Engineer: The target is a DUF2442 domain-containing protein from Gammaproteobacteria, possibly just one domain of it. Its site spans several strands and the neighboring loops and helices, and the binder is a nanobody.

Target sequence: MIKIIRIEPLEGKLLRLYFSDASHGDYDLQPLIARHTELVQPLTDDNYFKRCYLELGALCWPNGLELSPANIHRKLAERQLLRYEEKVA

Starting nanobody: QVQLVESGGGLVQPGGSLRLSCAASGFTLRSSNVTWVRQAPGKGPEWIAVIHGSGSTNPTDSTKGRFTISRDNAKNTLYLQMTSLKPEDTALYYCAKADGDTGRYSYRGPGTQVTVSS

Here is the predicted structure of the unmutated complex.
């Protein structure tokens, strides 16, 4: 099961996400934020946006927004945005 | 089907306490994150606290120290313990499960009214 193991905030609304399969990709939250829904409106504030965290490998914010790691991984793969690291023993 | 049903609201004097309950069916609280949200008349919704499947919690700043979220996995029930209640806590309180695909609360209960008045 794919899980996120590390979050690295980048510029804007980009998060570099590292996955349990040794891949990583830069996930842009701006399209989701632009939907202007009740859960994503707080993410327009950079200080709140940076309060994201991992809960059992899922990407979460304090207001209850939770993004599926498998869904994010699939979206990144479909756009050819995943990079795989060589394994290090 | 997913259902959330709140109870425990009522009229209470300032400084009082209430314990709200949220009975969940159609999914297991232990495997989900669920949030208490309140909405006062004429205002937008305000999240209060989330509890994750792991049991970890994240309270909002405005009520931390006065409101405590918890759950009973055996009863599949979420709680909000409220103390030191103030008139500005008057609102409809409901529990909600978020949907990350839509960015909305996909499942929410009808709520239970809390009125704090002397």
């Amino acid at each position: 099961m794919i899980k996120i193991i590390r979050i690295e905030p980048l510029e804007g609304k980009l998060l570099r996400l590292y996955f349990s399969d040794a891949s990583h990709g830069d996930y842009d939250l701006q399209p989701l934020i632009a939907r202007h829904t009740e859960l994503v409106q707080p993410l327009t504030d950079d200080n709140y946006f940076k309060r994201c965290y991992l809960e059992l490998g899922a990407l979460c914010w304090p207001n209850g927004l939770e993004l599926s790691p498998a869904n994010i991984h699939r979206k990144l793969a479909e756009r050819q945005l995943l990079r795989y690291e060589e394994k290090v023993a | 089907q997913v259902q959330l049903v709140e109870s425990g609201g009522g009229l209470v004097q300032p400084g009082g306490s209430l314990r709200l309950s949220c009975a969940a069916s159609g999914f297991t609280l232990r495997s989900s994150n669920v949030t208490w949200v309140r909405q006062a008349p004429g205002k937008g919704p305000e999240w209060i606290a989330v509890i994750h499947g792991s049991g970890s919690t994240n309270p909002t700043d405005s009520t931390k120290g006065r409101f405590t979220i918890s759950r009973d996995n055996a009863k599949n029930t979420l709680y909000l313990q409220m103390t030191s209640l103030k008139p500005e806590d008057t609102a409809l309180y409901y529990c909600a499960k978020a949907d990350g695909d839509t960015g909305r609360y996909s499942y929410r209960g009808p709520g239970t009214q809390v009125t704090v008045s002397s």

How do they meet?

Analyst: Every structure and effect here comes from a computed model of the interface, and none is measured. With each chain numbered sequentially, the binder's CDR1 and CDR2 face target residues Y53, E55 and P62 through E66, while CDR3 runs along target R35 through L39. Each step is compared with the parent sequence, the best design so far.

Engineer: If H52→F and N58→F are made together, is the result a stronger or weaker binder?

Analyst: Weaker, by prediction, so neither is kept. In the parent's CDR2, H52 hydrogen-bonds to target Y53 and lies against Y53, E55 and C60, while N58 rests on target P62. Phenylalanine cannot supply that hydrogen bond, which may matter, but the variant has no reliable modelled position and either substitution could be responsible.

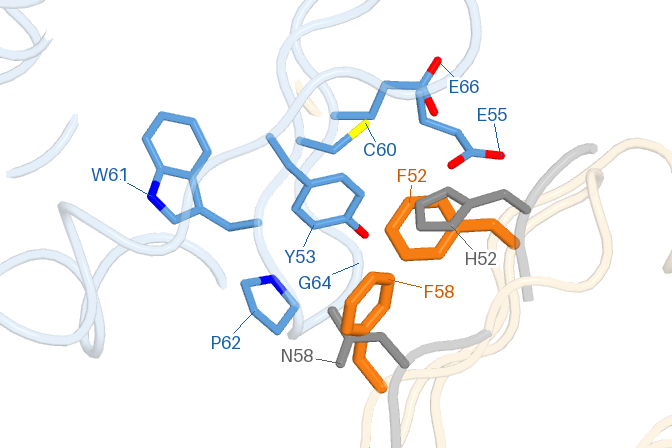
H52→F and N58→F near target Y53, E55 and P62, with old side chains gray, new ones orange and target residues blue. Throughout, dashed lines are the polar contacts of just the one model drawn; the description keeps to bonds found in a majority of the models.

Engineer: Imagine a version that differs only by V50→M. How does its affinity compare?

Analyst: Its predicted affinity is far higher, and it becomes the parent sequence. Valine at this CDR2 position touches only target G64, whereas methionine extends across P62, N63 and G64. The longer, flexible side chain probably fits this turn more closely. Binder A98 also gains contact with target L39, and binder N58 and T102 gain hydrogen bonds to target Y53 and R35, respectively, although binder G103 loses its backbone bond to L39.

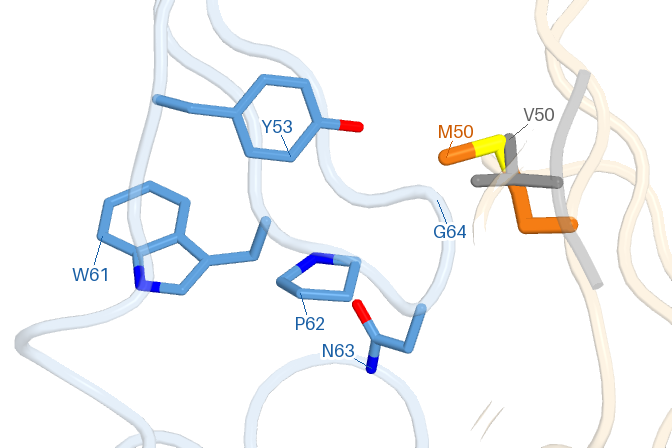
V50→M beside target P62, N63 and G64.

Engineer: Would the T102→I variant bind better or worse than this parent?

Analyst: Worse in the model, so threonine stays. The backbone of this CDR3 residue switches its hydrogen bond from target R35 to T37. Binder G103 regains its bond to target L39, but binder P45 and A98 lose their contacts with target E38 and L39. The larger, nonpolar side chain may shift how the loop sits.

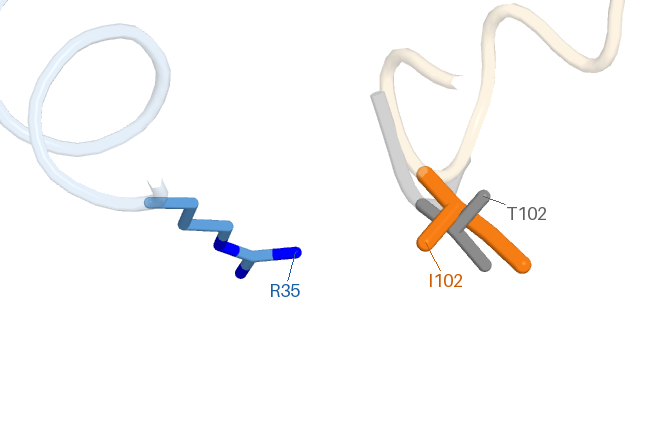
T102→I near target R35.

Engineer: What happens to binding if we go with H52→W?

Analyst: It is predicted to get far weaker, and the substitution is dropped. In the current parent, binder H52 leans on target E55. Tryptophan's double ring may be too bulky for that space, though the variant's placement is too uncertain to show its contacts.

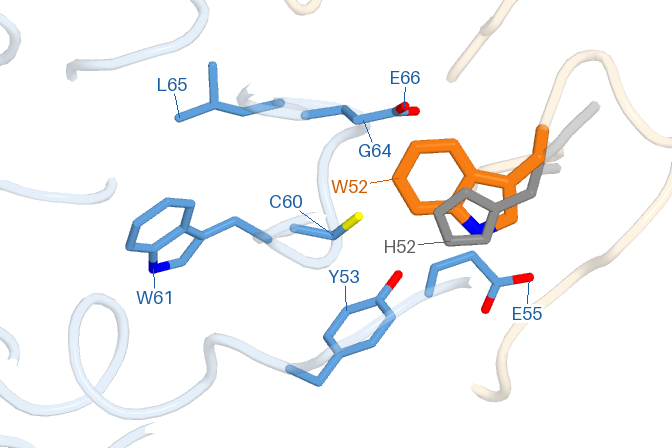
H52→W among target Y53, E55, C60 and E66.

Engineer: With H52→K instead, would you call the binder stronger or weaker?

Analyst: Far weaker, as computed, so histidine remains. Lysine keeps the contact with target E55, forms salt bridges to E55 and E66, and hydrogen-bonds to Y53. Despite these and other new bonds, binder M50 loses contact with target P62, and binder S56 and Y105 lose hydrogen bonds to target E55 and N63. Matching the target's charge apparently fails to make up for the fit that histidine allows.

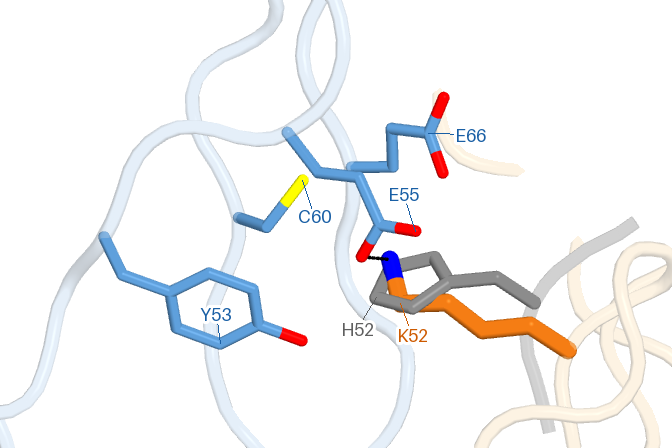
H52→K with target Y53, E55 and E66.

Engineer: Suppose the only differences are H52→L and D99→I. How does affinity compare?

Analyst: Expected affinity is far lower, and both are discarded. The pair removes the histidine lying against target E55 and a CDR3 aspartate that only grazes target L39. No dependable arrangement emerges for the variant. Leucine may suit the acidic surroundings poorly, but its effect cannot be separated from isoleucine's.

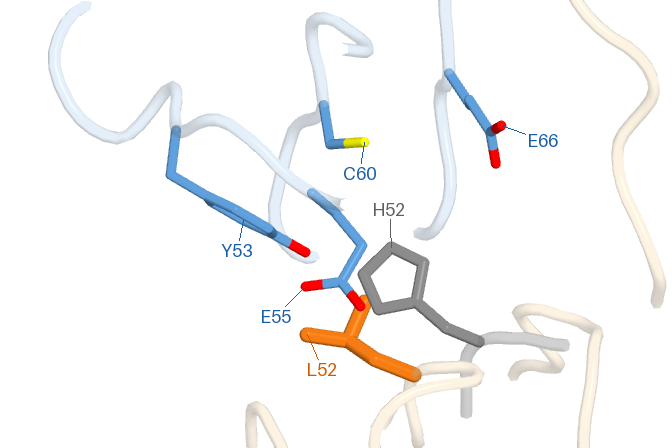
H52→L near target Y53, E55, C60 and E66.

Engineer: Does the G100→D variant bind better or worse than the parent sequence?

Analyst: Far worse, according to the prediction, so glycine stays. In CDR3, G100 sits just within reach of target L65, E66 and L67. Aspartate adds bulk and a negative charge near E66, and it restricts the backbone more than glycine does. Any of these could hurt, but the model cannot place the variant with confidence.

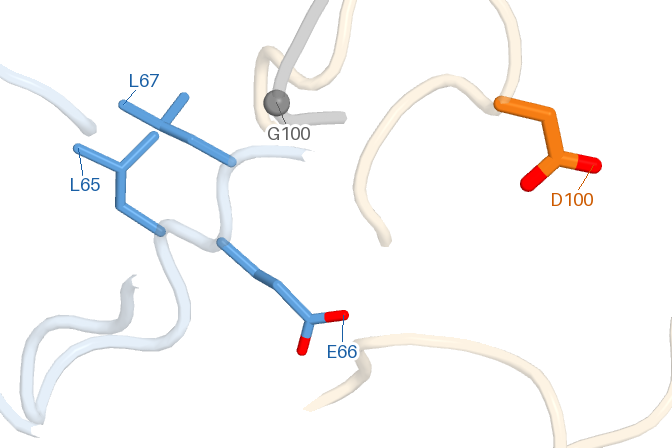
G100→D laid onto the parent's pose, beside target L65, E66 and L67.

Engineer: What happens to binding with T35→V and N58→Q together?

Analyst: Predicted binding improves, and both enter the parent sequence. In CDR1, T35 hydrogen-bonds to the backbone of target N63, a residue that valine only brushes. At binder position 58, glutamine keeps the contact with target P62 and trades a hydrogen bond to Y53 for packing against it. Binder G103 recovers its backbone bond to target L39, while binder Y105 loses its bond to N63 and P45 its contact with E38. Better packing may outweigh those losses, but neither substitution can be credited alone.

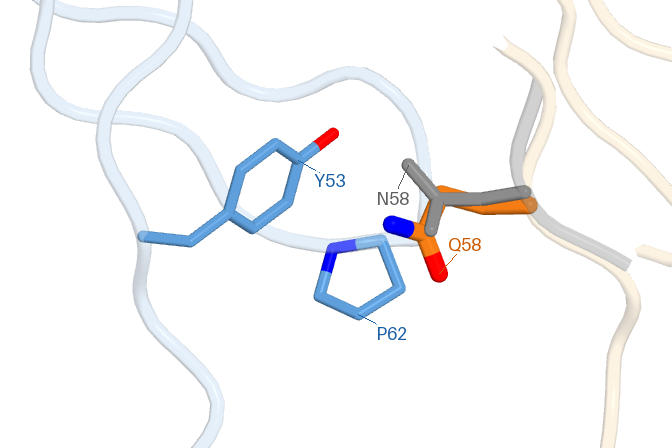
N58→Q beside target Y53 and P62.

Engineer: If S56→P and G103→F are made, is the binder stronger or weaker?

Analyst: Far weaker in the prediction, so the parent stands. There, S56 in CDR2 hydrogen-bonds to target E55, and the backbone of G103 in CDR3 bonds to target T37, E38 and L39. Proline removes a hydroxyl and constrains its loop, while phenylalanine could crowd the close approach of the backbones. Both explanations are tentative, since the changes come together and the variant's position is unresolved.

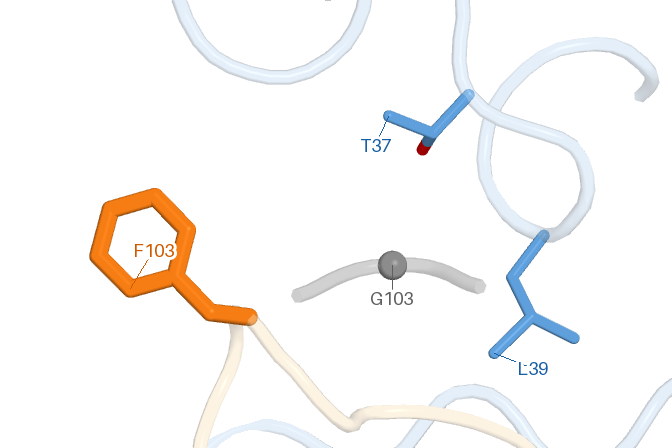
G103→F laid onto the parent's pose, near target T37 and L39.

Engineer: Picture the parent with only G53→R. Where does its affinity fall?

Analyst: Higher, as modelled, and arginine is carried forward. Glycine at this CDR2 position has no consistent contact with the target. Arginine reaches target E66 to form a salt bridge, and binder H52 gains contact with target L56. The likely benefit is a positive charge that meets this acidic strand while the histidine stays in place.

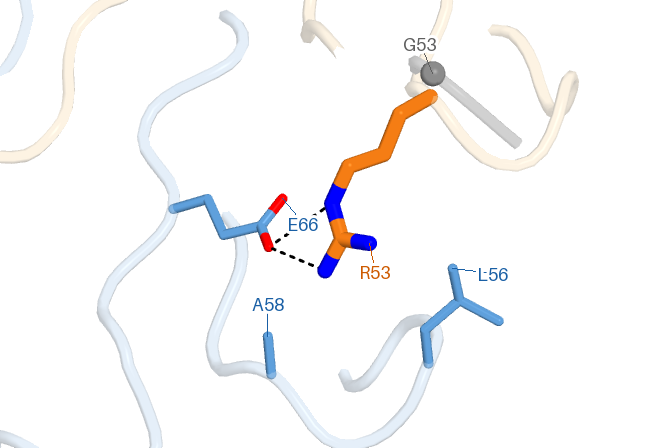
G53→R with target L56, A58 and E66.

Engineer: Would Q58→Y bind better or worse than that?

Analyst: Neither; predicted binding is about the same, and glutamine stays. Tyrosine lies against target Y53 and P62 as glutamine does, and adds a hydrogen bond to E55. That bond brings no evident benefit, perhaps because binder S54 and S56 already provide E55 with partners.

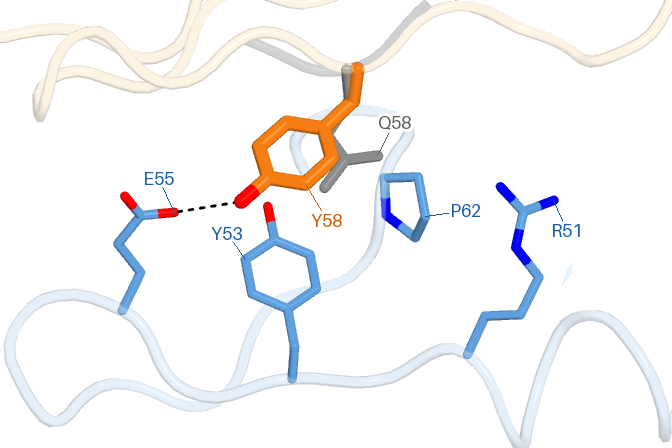
Q58→Y near target Y53, E55 and P62.

Engineer: What does R104→Y do to binding?

Analyst: Very little in the model, so it is not adopted. Arginine at this CDR3 position rests against target T37. Tyrosine covers both T37 and E38, and binder Y105 regains its hydrogen bond to the backbone of target N63. The added contacts don't translate into a better result.

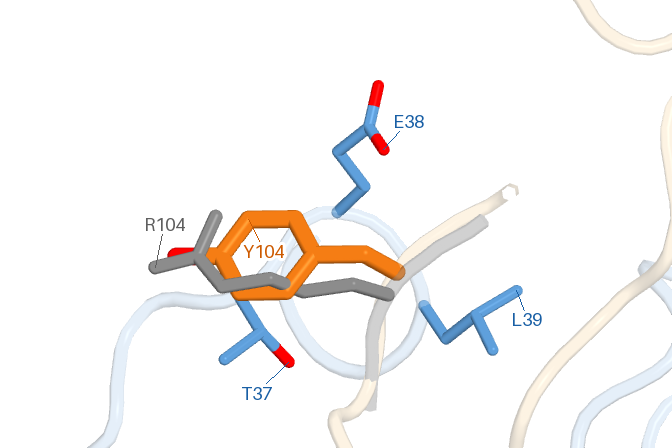
R104→Y beside target T37, E38 and L39.

Engineer: If S56→A is made, would you call the result stronger or weaker?

Analyst: Neither; computed binding is comparable, and the parent keeps serine. Alanine gives up the hydrogen bond to target E55 and scarcely reaches that residue. The bond therefore seems dispensable, possibly because water or the nearby binder S54 can satisfy the glutamate.

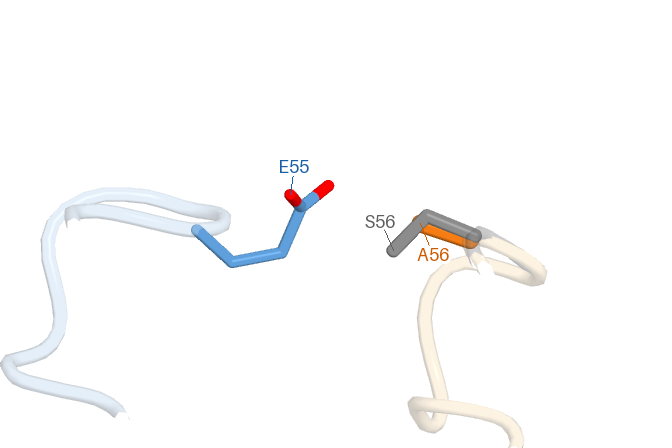
S56→A next to target E55.

Engineer: Imagine N33→H as the only change. How does affinity compare?

Analyst: It is predicted to be far lower, so asparagine stays. From CDR1, N33 hydrogen-bonds to both target E66 and the backbone of target G64. Histidine bonds to E66 and presses against it but loses the G64 bond, while framework W47 gains contact with target Y48. A backbone partner has little freedom to adjust, so asparagine's size and geometry may be what lets it bridge the two.

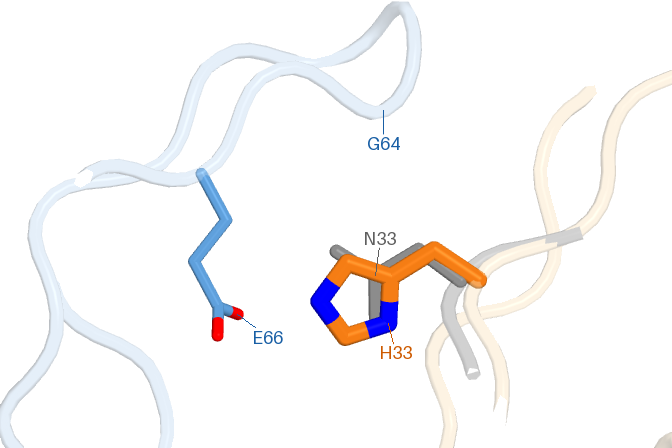
N33→H with target G64 and E66.

Engineer: Would M50→V, restoring the starting residue, bind better or worse than the parent sequence?

Analyst: Far worse by prediction, and methionine is retained. Valine touches target P62 and G64 but falls short of N63. Binder H52 also shifts toward target Y53, losing contact with L56 and a hydrogen bond to E66, and binder S54 no longer lies against target E55. This suggests that methionine both covers the turn and helps position the rest of CDR2.

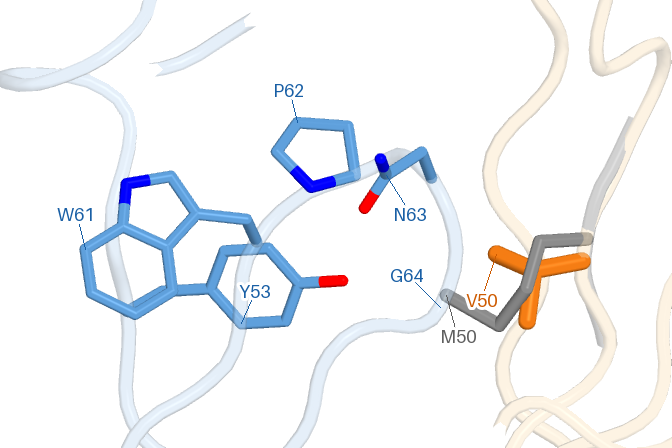
M50→V beside target P62, N63 and G64.

Engineer: What happens if we go with M50→E and D99→S?

Analyst: Modelled binding gets far weaker, and neither is kept. Glutamate hydrogen-bonds to target Y53 and still touches G64, but gives up P62 and N63. Binder N33 also loses its bond to the G64 backbone. Serine, like the aspartate it replaces, only skims target L39. A charge in place of methionine's nonpolar surface is a plausible cause, though the pair doesn't isolate it.

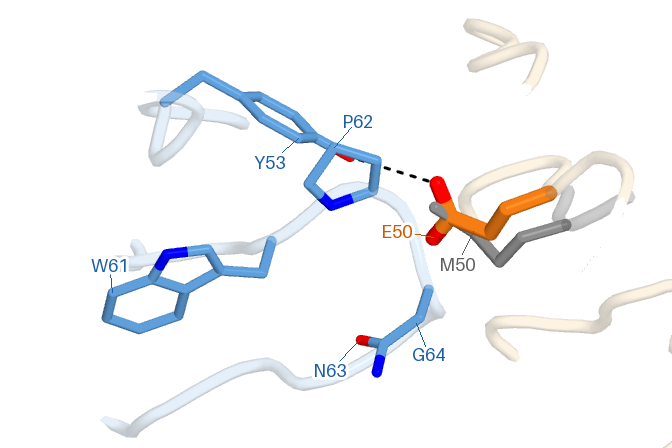
M50→E near target Y53, P62, N63 and G64.

Engineer: With R104→E, is the binder stronger or weaker?

Analyst: Neither; its expected affinity is comparable, so arginine stays. Glutamate rests on target T37 just as arginine does. Binder P45 gains contact with target E38, while binder G103 loses its backbone bond to that residue. With both tyrosine and a reversed charge tolerated, the side chain at binder position 104 seems to matter little.

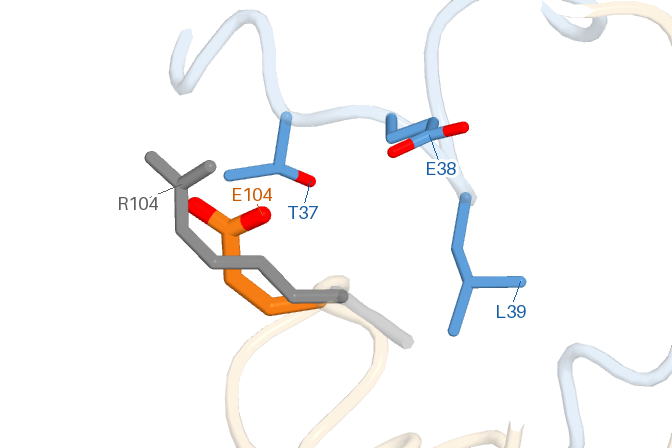
R104→E beside target T37, E38 and L39.

Engineer: Which design comes out best overall?

Analyst: The one carrying T35→V, V50→M, G53→R and N58→Q. It is predicted to bind far better than the start, and its interface is modelled with confidence.

Final nanobody: QVQLVESGGGLVQPGGSLRLSCAASGFTLRSSNVVWVRQAPGKGPEWIAMIHRSGSTQPTDSTKGRFTISRDNAKNTLYLQMTSLKPEDTALYYCAKADGDTGRYSYRGPGTQVTVSS

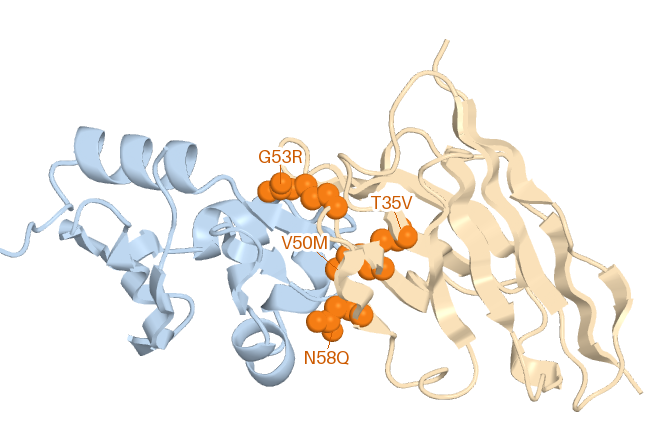
The whole final complex, with the target pale blue, the binder pale orange and the side chains that differ from the start as orange spheres.

Engineer: So what does this target want from a binder?

Analyst: The predictions favor a long, flexible, nonpolar side chain at binder position 50, where methionine covers target P62 through G64. Around target E55 and E66, they favor asparagine at binder position 33, histidine at 52 and arginine at 53. Glutamine or tyrosine serves at 58 against target Y53 and P62, although glutamine's advantage over asparagine appears only alongside valine at 35. In CDR3, they favor keeping T102 and the glycines at 100 and 103, with the backbone of G103 following target T37 through L39. The evidence for G103 comes from those contacts and a paired substitution.

Binder position 104 tolerates quite different side chains, and 56 accepts alanine. The changes to avoid are shortening residue 50 and probably charging it, putting histidine at 33 or aspartate at 100, and replacing H52, even with a lysine that forms new salt bridges. In these models, an added charge pays off at binder position 53, where it joins the existing contacts without displacing them.